# Mutating a minibinder against a cyclic nucleotide-binding domain-containing protein

The target was a cyclic nucleotide-binding domain-containing protein from Pseudomonadota.

Target sequence: MALVPDALAFQQRLEGLPVRKCQAGETLLSAGTATGRLLILKSGAVEVVKDGVQLAEVSAPGAVFGELALLMDQCHTADVRATEPSEFHVADAHMLRTGDSAVSLYVAAILARRLDAANRALIEIKHHLQAGEPRRMIGQMVQKVEQLLTSGGDAGLVYAGYPYDPFAGEPRR

Starting binder sequence: SALMKLLLANLKFMIAVLNLADKLKAFIEKSKREGGKHLSKATRDKFVNLIDDFFAEQEEIFQ

In silico complex, binder last:
Amino acid sequence: MALVPDALAFQQRLEGLPVRKCQAGETLLSAGTATGRLLILKSGAVEVVKDGVQLAEVSAPGAVFGELALLMDQCHTADVRATEPSEFHVADAHMLRTGDSAVSLYVAAILARRLDAANRALIEIKHHLQAGEPRRMIGQMVQKVEQLLTSGGDAGLVYAGYPYDPFAGEPRR
Amino acid sequence: SALMKLLLANLKFMIAVLNLADKLKAFIEKSKREGGKHLSKATRDKFVNLIDDFFAEQEEIFQ
């Protein structure tokens, strides 16, 4: 099932979700808390910080935050803080577990793309290790794996519902 | 539900990749004691084995 053909239904569902607005510097999700919610970036930009280390800066509309804690019924493991005025669609656990297949399918599509990207990156790391590439390059590739899982990756393409398939939007030579 | 099971399996996989990345980062830091710009063959083989073991474990989870 391709999620791109359902983009209009997804956009209509997002229009029905509560919107949270915030200012630059505002923390939306705090490590060690459980909010029962996930956020989908509508506009603006955020940073993700864990243990004092910035893991990602994210400005792609459609990026999802808090899904790990929400779906695993655990506390958030990182801070999500706005770096400019921002707006988010808000979804809760009830919506994902019992009622709203469109939002659940969107989250599943985002996770599937992250998994695919992470698998490809790990295979590339293996190939570069076997080729004897420098330590610094291997370190950069490992860091990219972490960034792929926290940055939202290609979520913006899926969220926007623009006429091109996220897979078709990859560079074609 | 089948969709919820898929979501949870994908989340567990994502956590496992993050844990693997942490292990690999720590291993790179330790390898700096070897000197030079390149990892030794023994260290490269250990890295490859960590990645291979990870994939084998994930196949079992998704079955």
């Amino acid at each position: 099932m391709a999620l791109v053909p359902d983009a209009l239904a997804f956009q209509q569902r997002l229009e029905g979700l509560p919107v949270r607005k915030c200012q630059a510097g505002e923390t939306l999700l705090s490590a060690g808390t459980a909010t029962g919610r996930l956020l989908i970036l509508k506009s603006g930009a955020v940073e993700v910080v864990k243990d004092g280390v910035q893991l990602a800066e994210v400005s792609a509309p459609g990026a999802v935050f808090g899904e790990l804690a929400l779906l695993m019924d655990q506390c958030h493991t990182a801070d999500v803080r706005a770096t400019e005025p921002s707006e988010f669609h808000v979804a809760d656990a009830h919506m994902l577990r019992t009622g709203d297949s469109a939002v659940s399918l969107y989250v599943a599509a985002i996770l599937a793309r992250r998994l695919d990207a992470a698998n490809r990156a790990l295979i590339e790391i293996k190939h570069h290790l076997q080729a004897g590439e420098p330590r610094r390059m291997i370190g950069q590739m490992v860091q990219k794996v972490e960034q792929l899982l926290t940055s939202g990756g290609d979520a913006g393409l899926v969220y926007a519902g623009y006429p091109y398939d996220p897979f078709a939007g990859e560079p074609r030579r | 539900s089948a969709l919820m099971k898929l979501l949870l399996a994908n989340l567990k996989f994502m956590i496992a990749v993050l844990n693997l990345a942490d292990k690999l980062k720590a291993f790179i830091e330790k390898s700096k004691r070897e000197g030079g710009k390149h990892l030794s063959k023994a260290t490269r083989d250990k890295f490859v084995n960590l990645i291979d073991d990870f994939f084998a474990e994930q196949e079992e989870i998704f079955q």

All structures and effects on binding described here were predicted by computation, and none was measured.

## 1. Lys37Pro

The binder mutation Lys37Pro was predicted to be neutral, so the starting design remained the running best. Lys37, in the loop between the binder's two helices, formed a backbone-to-backbone hydrogen bond with target Arg135. Proline kept that bond, although the nearby binder Gly35 lost its own to the same arginine. A contact made through the main chain can survive a very different side chain, which may explain the tolerance.

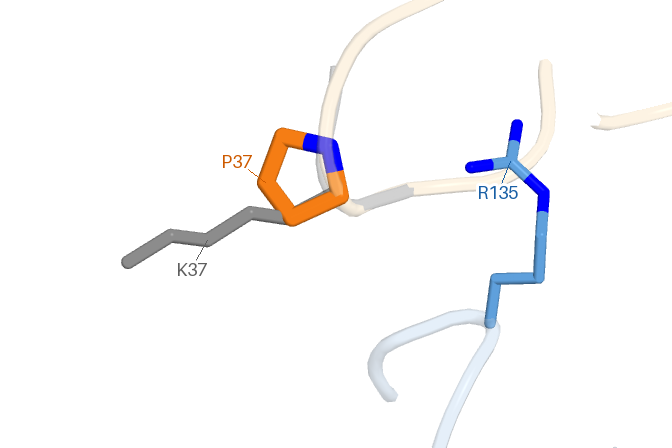
Lys37Pro beside target Arg135, with the old side chain in gray, the new one in orange and the target in blue. Here and below, any dashes link polar atoms that lie close in one sampled model; the text goes by what most predictions agree on, which may be fewer bonds.

## 2. Met4Leu

Met4Leu ranked about level with the running best and was not kept. Near the beginning of the binder's first helix, Met4 lay against target Arg97, whereas the shorter, branched leucine found no steady partner. The methionine contact therefore seemed to contribute little to predicted binding.

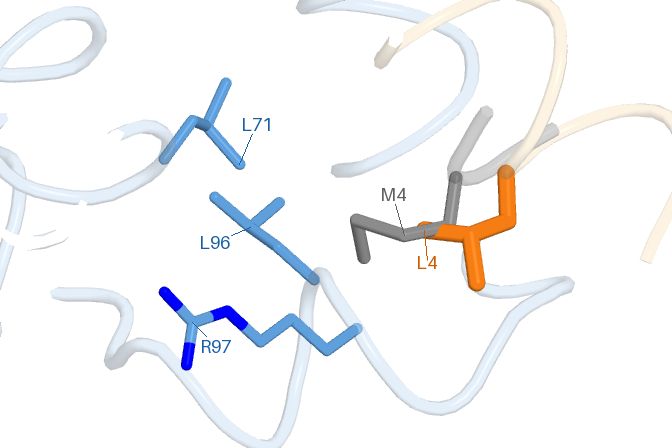
Met4Leu with target Leu71, Leu96 and Arg97.

## 3. Leu3Thr

The prediction for Leu3Thr was neutral, and leucine stayed. At this position in the binder's first helix, both side chains touched target Ser104 and Leu105. Threonine is smaller and more polar, so a full-sized hydrophobic side chain was apparently not needed to cover this patch.

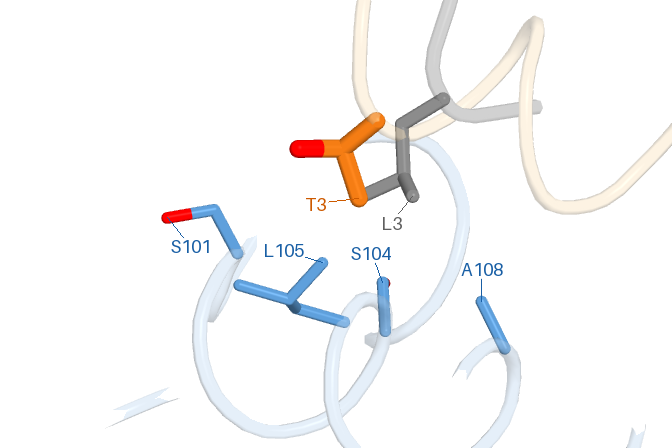
Leu3Thr with target Ser101, Ser104, Leu105 and Ala108.

## 4. Leu39Tyr

Leu39Tyr left the ranking essentially unchanged and was set aside. In the binder's loop, Leu39 rested against target Arg135. Tyrosine retained that contact, reached target Glu133 and Pro134, and hydrogen-bonded to the Glu133 backbone. Meanwhile, binder His38 lost its backbone hydrogen bond to Arg135. The gains and the loss may have offset each other, which is why a mutation's neighbors deserve inspection too.

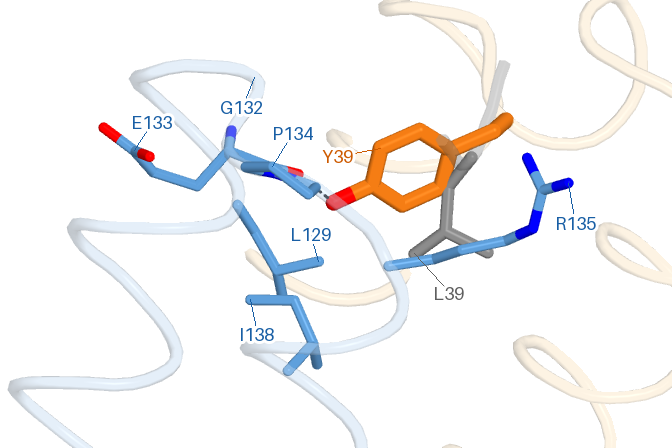
Leu39Tyr with target Leu129, Gly132, Glu133, Pro134, Arg135 and Ile138.

## 5. Phe13Ser/Phe47Met

The double mutant Phe13Ser/Phe47Met ranked better and became the running best. In the binder's first helix, Phe13 had touched target Leu115 and Asn119, and serine kept only Leu115. In the second helix, Phe47 had touched target Leu129 and Ile138, and methionine kept only Leu129.

Contacts also shifted elsewhere. Binder Val17 gained target Leu122, binder Lys25 gained target Val142, and binder Lys32 gained target Arg135. Binder Asn10 lost target Leu111 and Leu115, and binder Ile28 lost Val142. Replacing rigid rings with a small side chain and a flexible one may have let the helices settle more comfortably on the target. Because the mutations came together, neither could be credited alone.

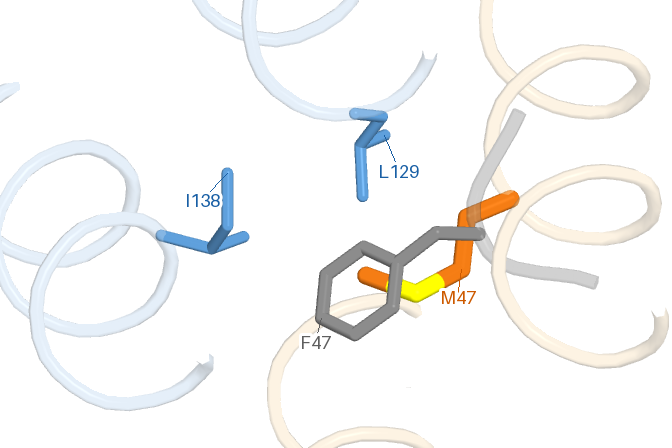
Phe47Met with target Leu129 and Ile138.

## 6. Leu7His/His38Phe

Together, Leu7His/His38Phe were predicted to be neutral, and neither was carried forward. Histidine at position 7 of the first helix preserved leucine's contacts with target Leu71, Val107 and Ala108 and added a hydrogen bond to target Ser104. In the loop, phenylalanine kept the contact of His38 with target Pro134 and also reached Glu133. Binder Ile28 regained target Val142. The new hydrogen bond may only have repaid the cost of putting a polar ring among hydrophobic groups, though the separate effects were unknown.

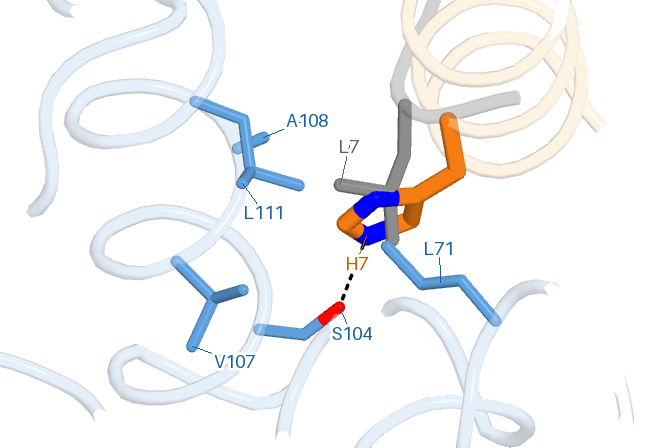
Leu7His with target Leu71, Ser104, Val107, Ala108 and Leu111.

## 7. Arg44Trp

Arg44Trp ranked neither better nor worse, so arginine was retained. From the binder's second helix, Arg44 touched target Leu129 and Gly132 and hydrogen-bonded to the Leu129 backbone. Tryptophan lay against target Leu129 and Gln130 without that bond, and binder Lys32 lost contact with target Arg135. A broad aromatic surface appeared to be a roughly even trade for the polar interaction.

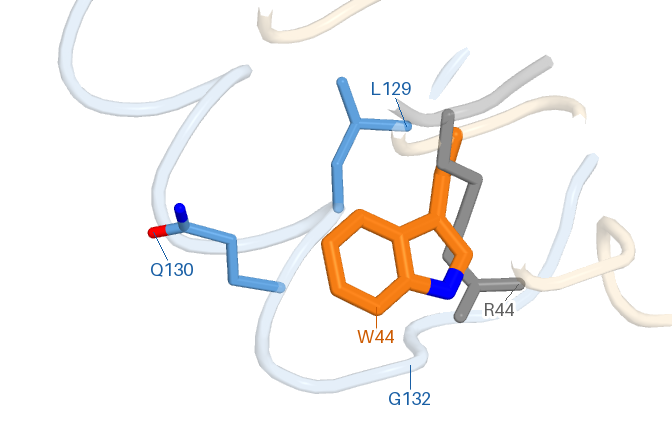
Arg44Trp with target Leu129, Gln130 and Gly132.

## 8. Met4Phe

Met4Phe was predicted to have no appreciable effect and was dropped. Phenylalanine leaned on target Arg97 just as methionine had. Since leucine had lost this contact without penalty, binder position 4 seemed largely indifferent to which of these hydrophobic side chains it carried.

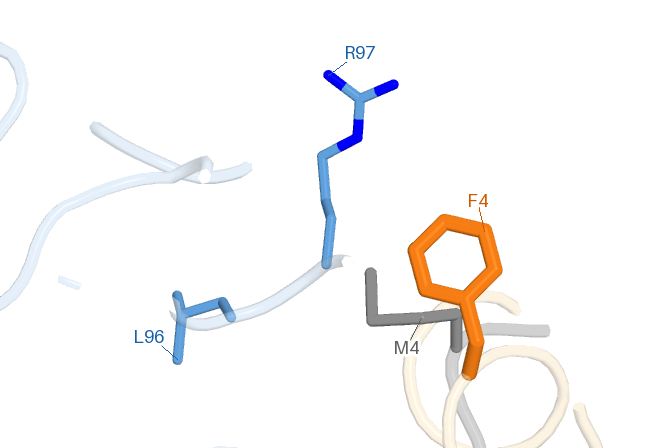
Met4Phe with target Leu96 and Arg97.

## 9. Ile28Val/Ile51Thr

The mutant Ile28Val/Ile51Thr ranked about the same as the running best and did not replace it. In the first helix, valine kept the contact of Ile28 with target Arg135 but exchanged target Ile138 for Gly139. In the second, Ile51 had sat against target Ile125 and Lys126, while threonine only grazed Leu122 and Lys126.

Farther away, binder Asn10 regained target Leu111 and Leu115, binder Met14 reached target Leu68, and binder Asp22 was no longer close to the similarly charged target Glu146. These shifts may have compensated for looser packing at position 51.

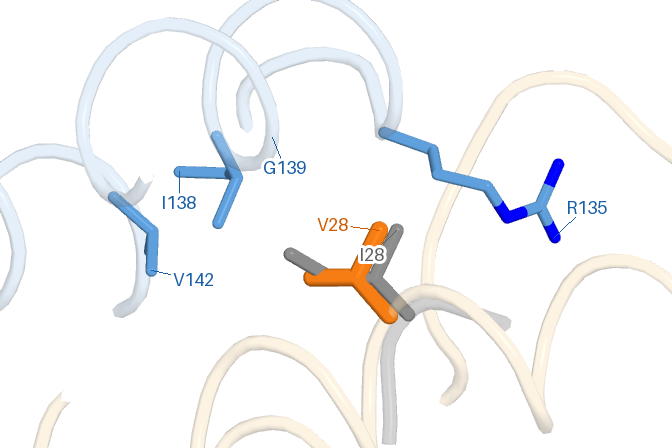
Ile28Val with target Arg135, Ile138, Gly139 and Val142.

## 10. Val17Leu

Val17Leu came out neutral in the prediction, and valine stayed. Both residues reached from the middle of the first helix to target Leu122 and Leu149. With leucine, binder Ile51 gained target Leu122, while binder Leu18 lost target Glu146. This hydrophobic patch seemed to have room for an extra carbon without rewarding it.

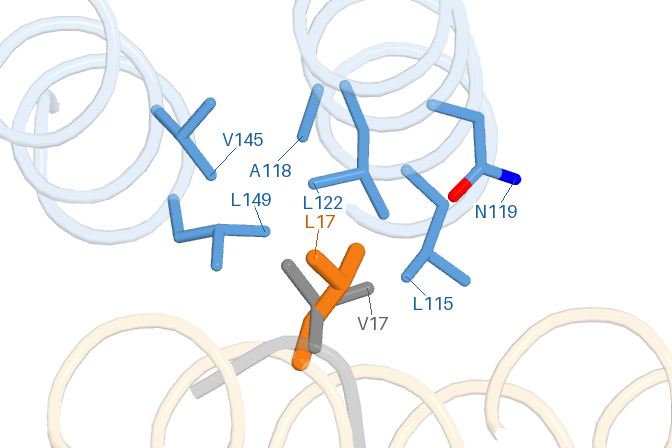
Val17Leu with target Leu115, Ala118, Asn119, Leu122, Val145 and Leu149.

## 11. Leu11Ala

Leu11Ala was predicted to be beneficial and joined Phe13Ser/Phe47Met in the running best. Leu11, in the binder's first helix, had contacted target Leu68, Leu71, Met72 and Leu111. Alanine kept only Leu71 and Met72, but its neighbors gained partners: binder Leu8 met target Leu71, binder Asn10 met target Leu111, and binder Met14 met target Leu68.

Leucine matched the hydrophobic character of this surface but may have been too large for the space. Alanine, which favors helices and presents just a methyl group, plausibly allowed the surrounding turns to fit more closely.

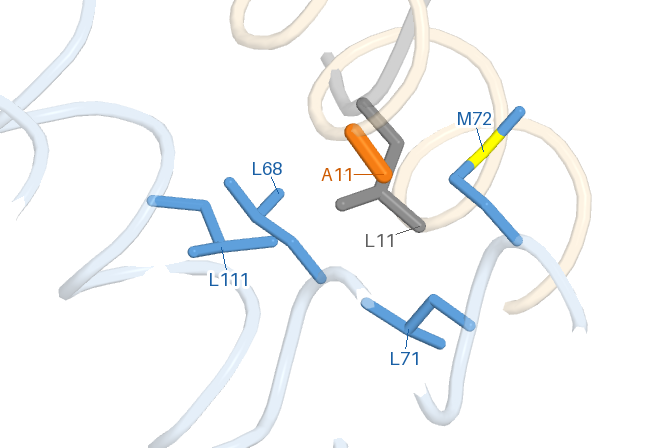
Leu11Ala with target Leu68, Leu71, Met72 and Leu111.

## 12. Met14Ser

With Met14Ser the design ranked better, and the mutation was added to the running best. About one helical turn beyond binder Ala11, Met14 had stretched across target Leu68, Leu111, Arg114, Leu115 and Leu149. Serine touched only Leu68. Farther along the helix, binder Asp22 gained a salt bridge with target Lys50, although it also approached the negative target Asp51, and binder Lys25 came near the positive Lys50.

No hydrogen bond from the serine to the target appeared, so its small size was a likelier explanation than its hydroxyl group. Removing bulk may have eased crowding and let the helix reposition. The new charge pairings were mixed, so the salt bridge could not simply be given the credit.

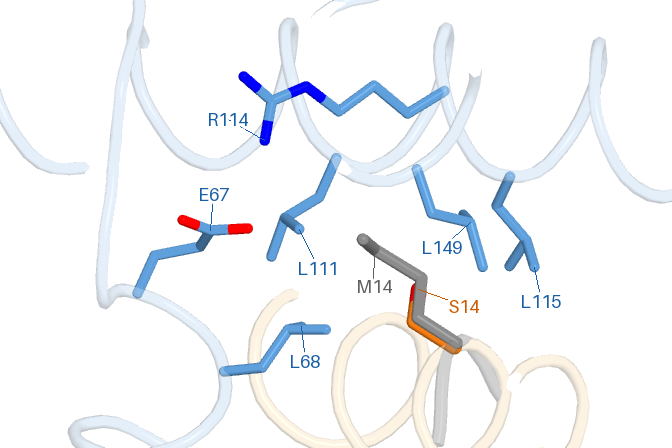
Met14Ser with target Glu67, Leu68, Leu111, Arg114, Leu115 and Leu149.

## 13. Ile15Thr

Ile15Thr was predicted to be neutral and was not adopted. Binder Ile15 rested on target Leu68, whereas threonine made only glancing contact with target Leu68, Met72 and Gln74. Although this position adjoined Ser14 in the first helix, a smaller side chain brought no predicted gain, suggesting that any crowding was specific to certain positions.

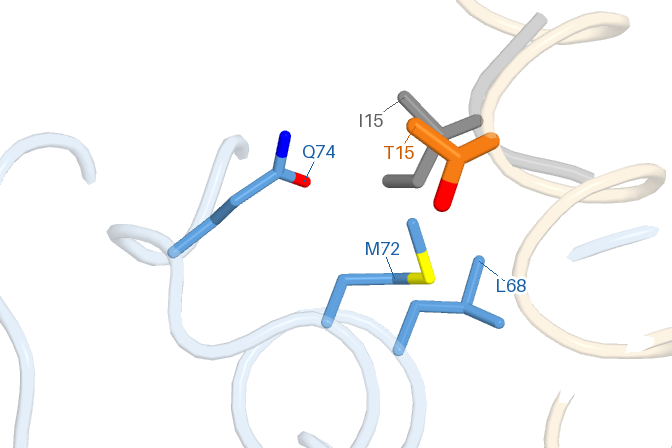
Ile15Thr with target Leu68, Met72 and Gln74.

## 14. His38Tyr

His38Tyr ranked on a par with the running best, which kept its histidine. In this design, His38 in the binder's loop touched target Pro134, hydrogen-bonded to the backbone of target Gly132, and bonded through its own backbone to target Arg135. Tyrosine lay against target Glu133 and Pro134 without those bonds, and binder Ser31 and Gly35 also lost backbone hydrogen bonds to Arg135. The contacts did not readily explain why these losses carried no predicted cost.

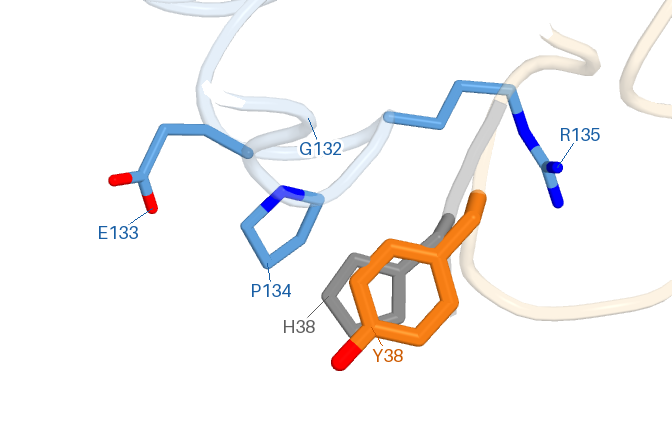
His38Tyr with target Gly132, Glu133, Pro134 and Arg135.

## 15. Leu6Phe

No real change was predicted for Leu6Phe, and the running best stood. Leu6, in the binder's first helix, had no lasting contact with the target. The longer phenylalanine reached the target's Leu3, Ala108 and Ala112. These are suitable nonpolar partners for a ring, but they may have been too peripheral to matter.

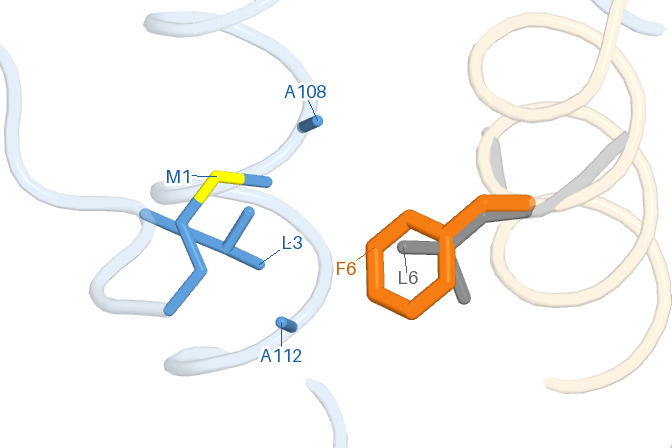
Leu6Phe with target Met1, Leu3, Ala108 and Ala112.

## 16. Leu24Phe

Leu24Phe was neutral by prediction and was left out. From the first helix, leucine and phenylalanine both contacted target Val142. In the mutant, binder Ser31, Gly35 and His38 lost their backbone hydrogen bonds to target Arg135. The site seemed to accept either hydrophobic shape, and those particular bonds again appeared dispensable.

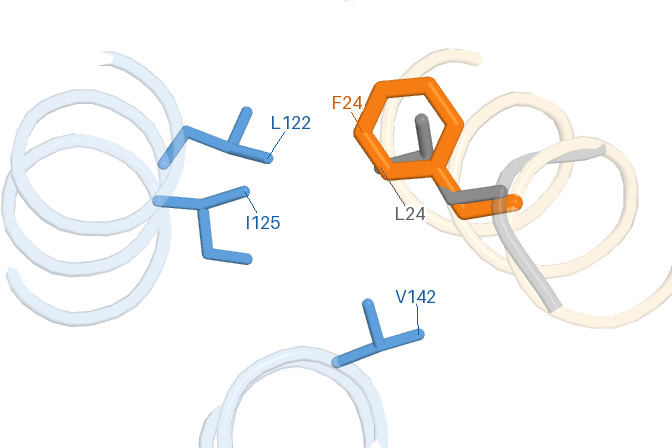
Leu24Phe with target Leu122, Ile125 and Val142.

## 17. Gly36Asp

Gly36Asp ranked about the same as the running best and was not carried forward. Aspartate preserved the backbone hydrogen bond from this loop position to target Arg135 but formed no salt bridge with it. Binder Ser31 and Gly35 lost their hydrogen bonds to that arginine, while binder Ile28 gained target Gly139 and Val142. The added packing may have balanced the lost polar contacts.

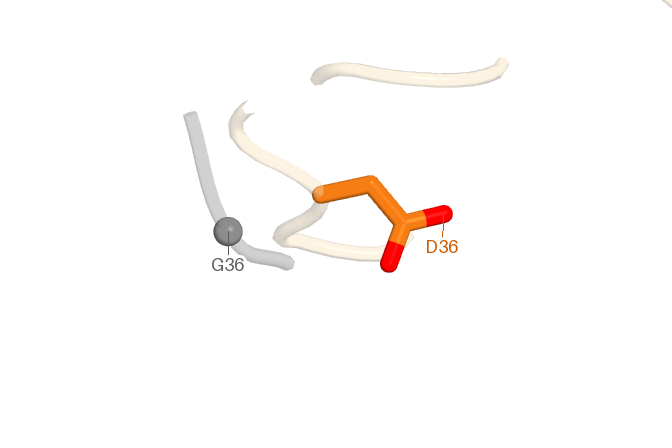
Close-up of Gly36Asp, with no target residue near enough to be drawn.

## The final design and what this target wants

The overall best was mutant 12, which carried Leu11Ala/Phe13Ser/Met14Ser/Phe47Met. It ranked far better than the starting design, and its interface was predicted with confidence.

Final binder sequence: SALMKLLLANAKSSIAVLNLADKLKAFIEKSKREGGKHLSKATRDKMVNLIDDFFAEQEEIFQ

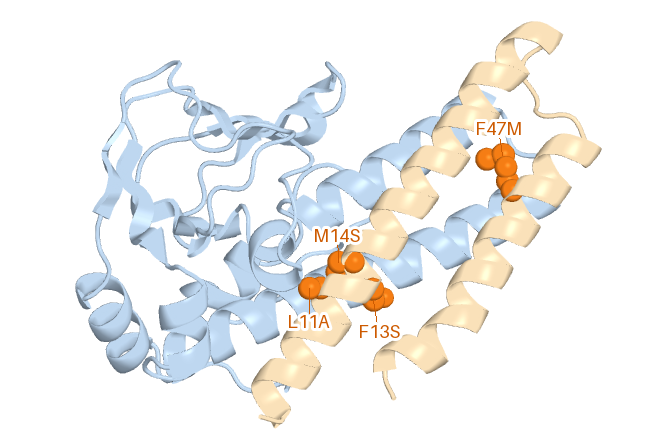
The final complex, with the target in pale blue, the binder in pale orange and the side chains that differ from the start as orange spheres.

The predictions favored a largely hydrophobic interface spread along both binder helices. In the first, Leu7 met target Leu71, Val107 and Ala108, while Val17, Leu18, Leu20, Leu24 and Ile28 together covered target Leu122, Ile138, Val142 and Leu149. In the second, Met47, Val48, Ile51, Phe54 and Phe55 lined the target helix that bears Leu122, Ile123, Ile125 and Leu129. Salt bridges joined binder Asp22, Lys25 and Asp52 to target Lys50, Glu146 and Lys126, respectively, although no mutation tested them directly.

Binder Ser31 and loop residues 35 to 39 held target Arg135, largely through backbone hydrogen bonds. The loop tolerated varied side chains, and no single arrangement of those bonds was preferred.

The clearest predicted preference was for small side chains at binder positions 11 and 14, such as alanine and serine, facing target Leu68, Leu71 and Met72. Serine at 13 and methionine at 47 were favored as a pair over two phenylalanines. The predictions thus argued against bulk at 11 and 14, and against keeping that phenylalanine pair. Aromatic substitutions at 4, 6, 24, 38, 39 and 44 brought no predicted gain, even when they added contacts. Overall, they favored a binder with a low profile around positions 11 to 14 and hydrophobic side chains meeting the target on either side.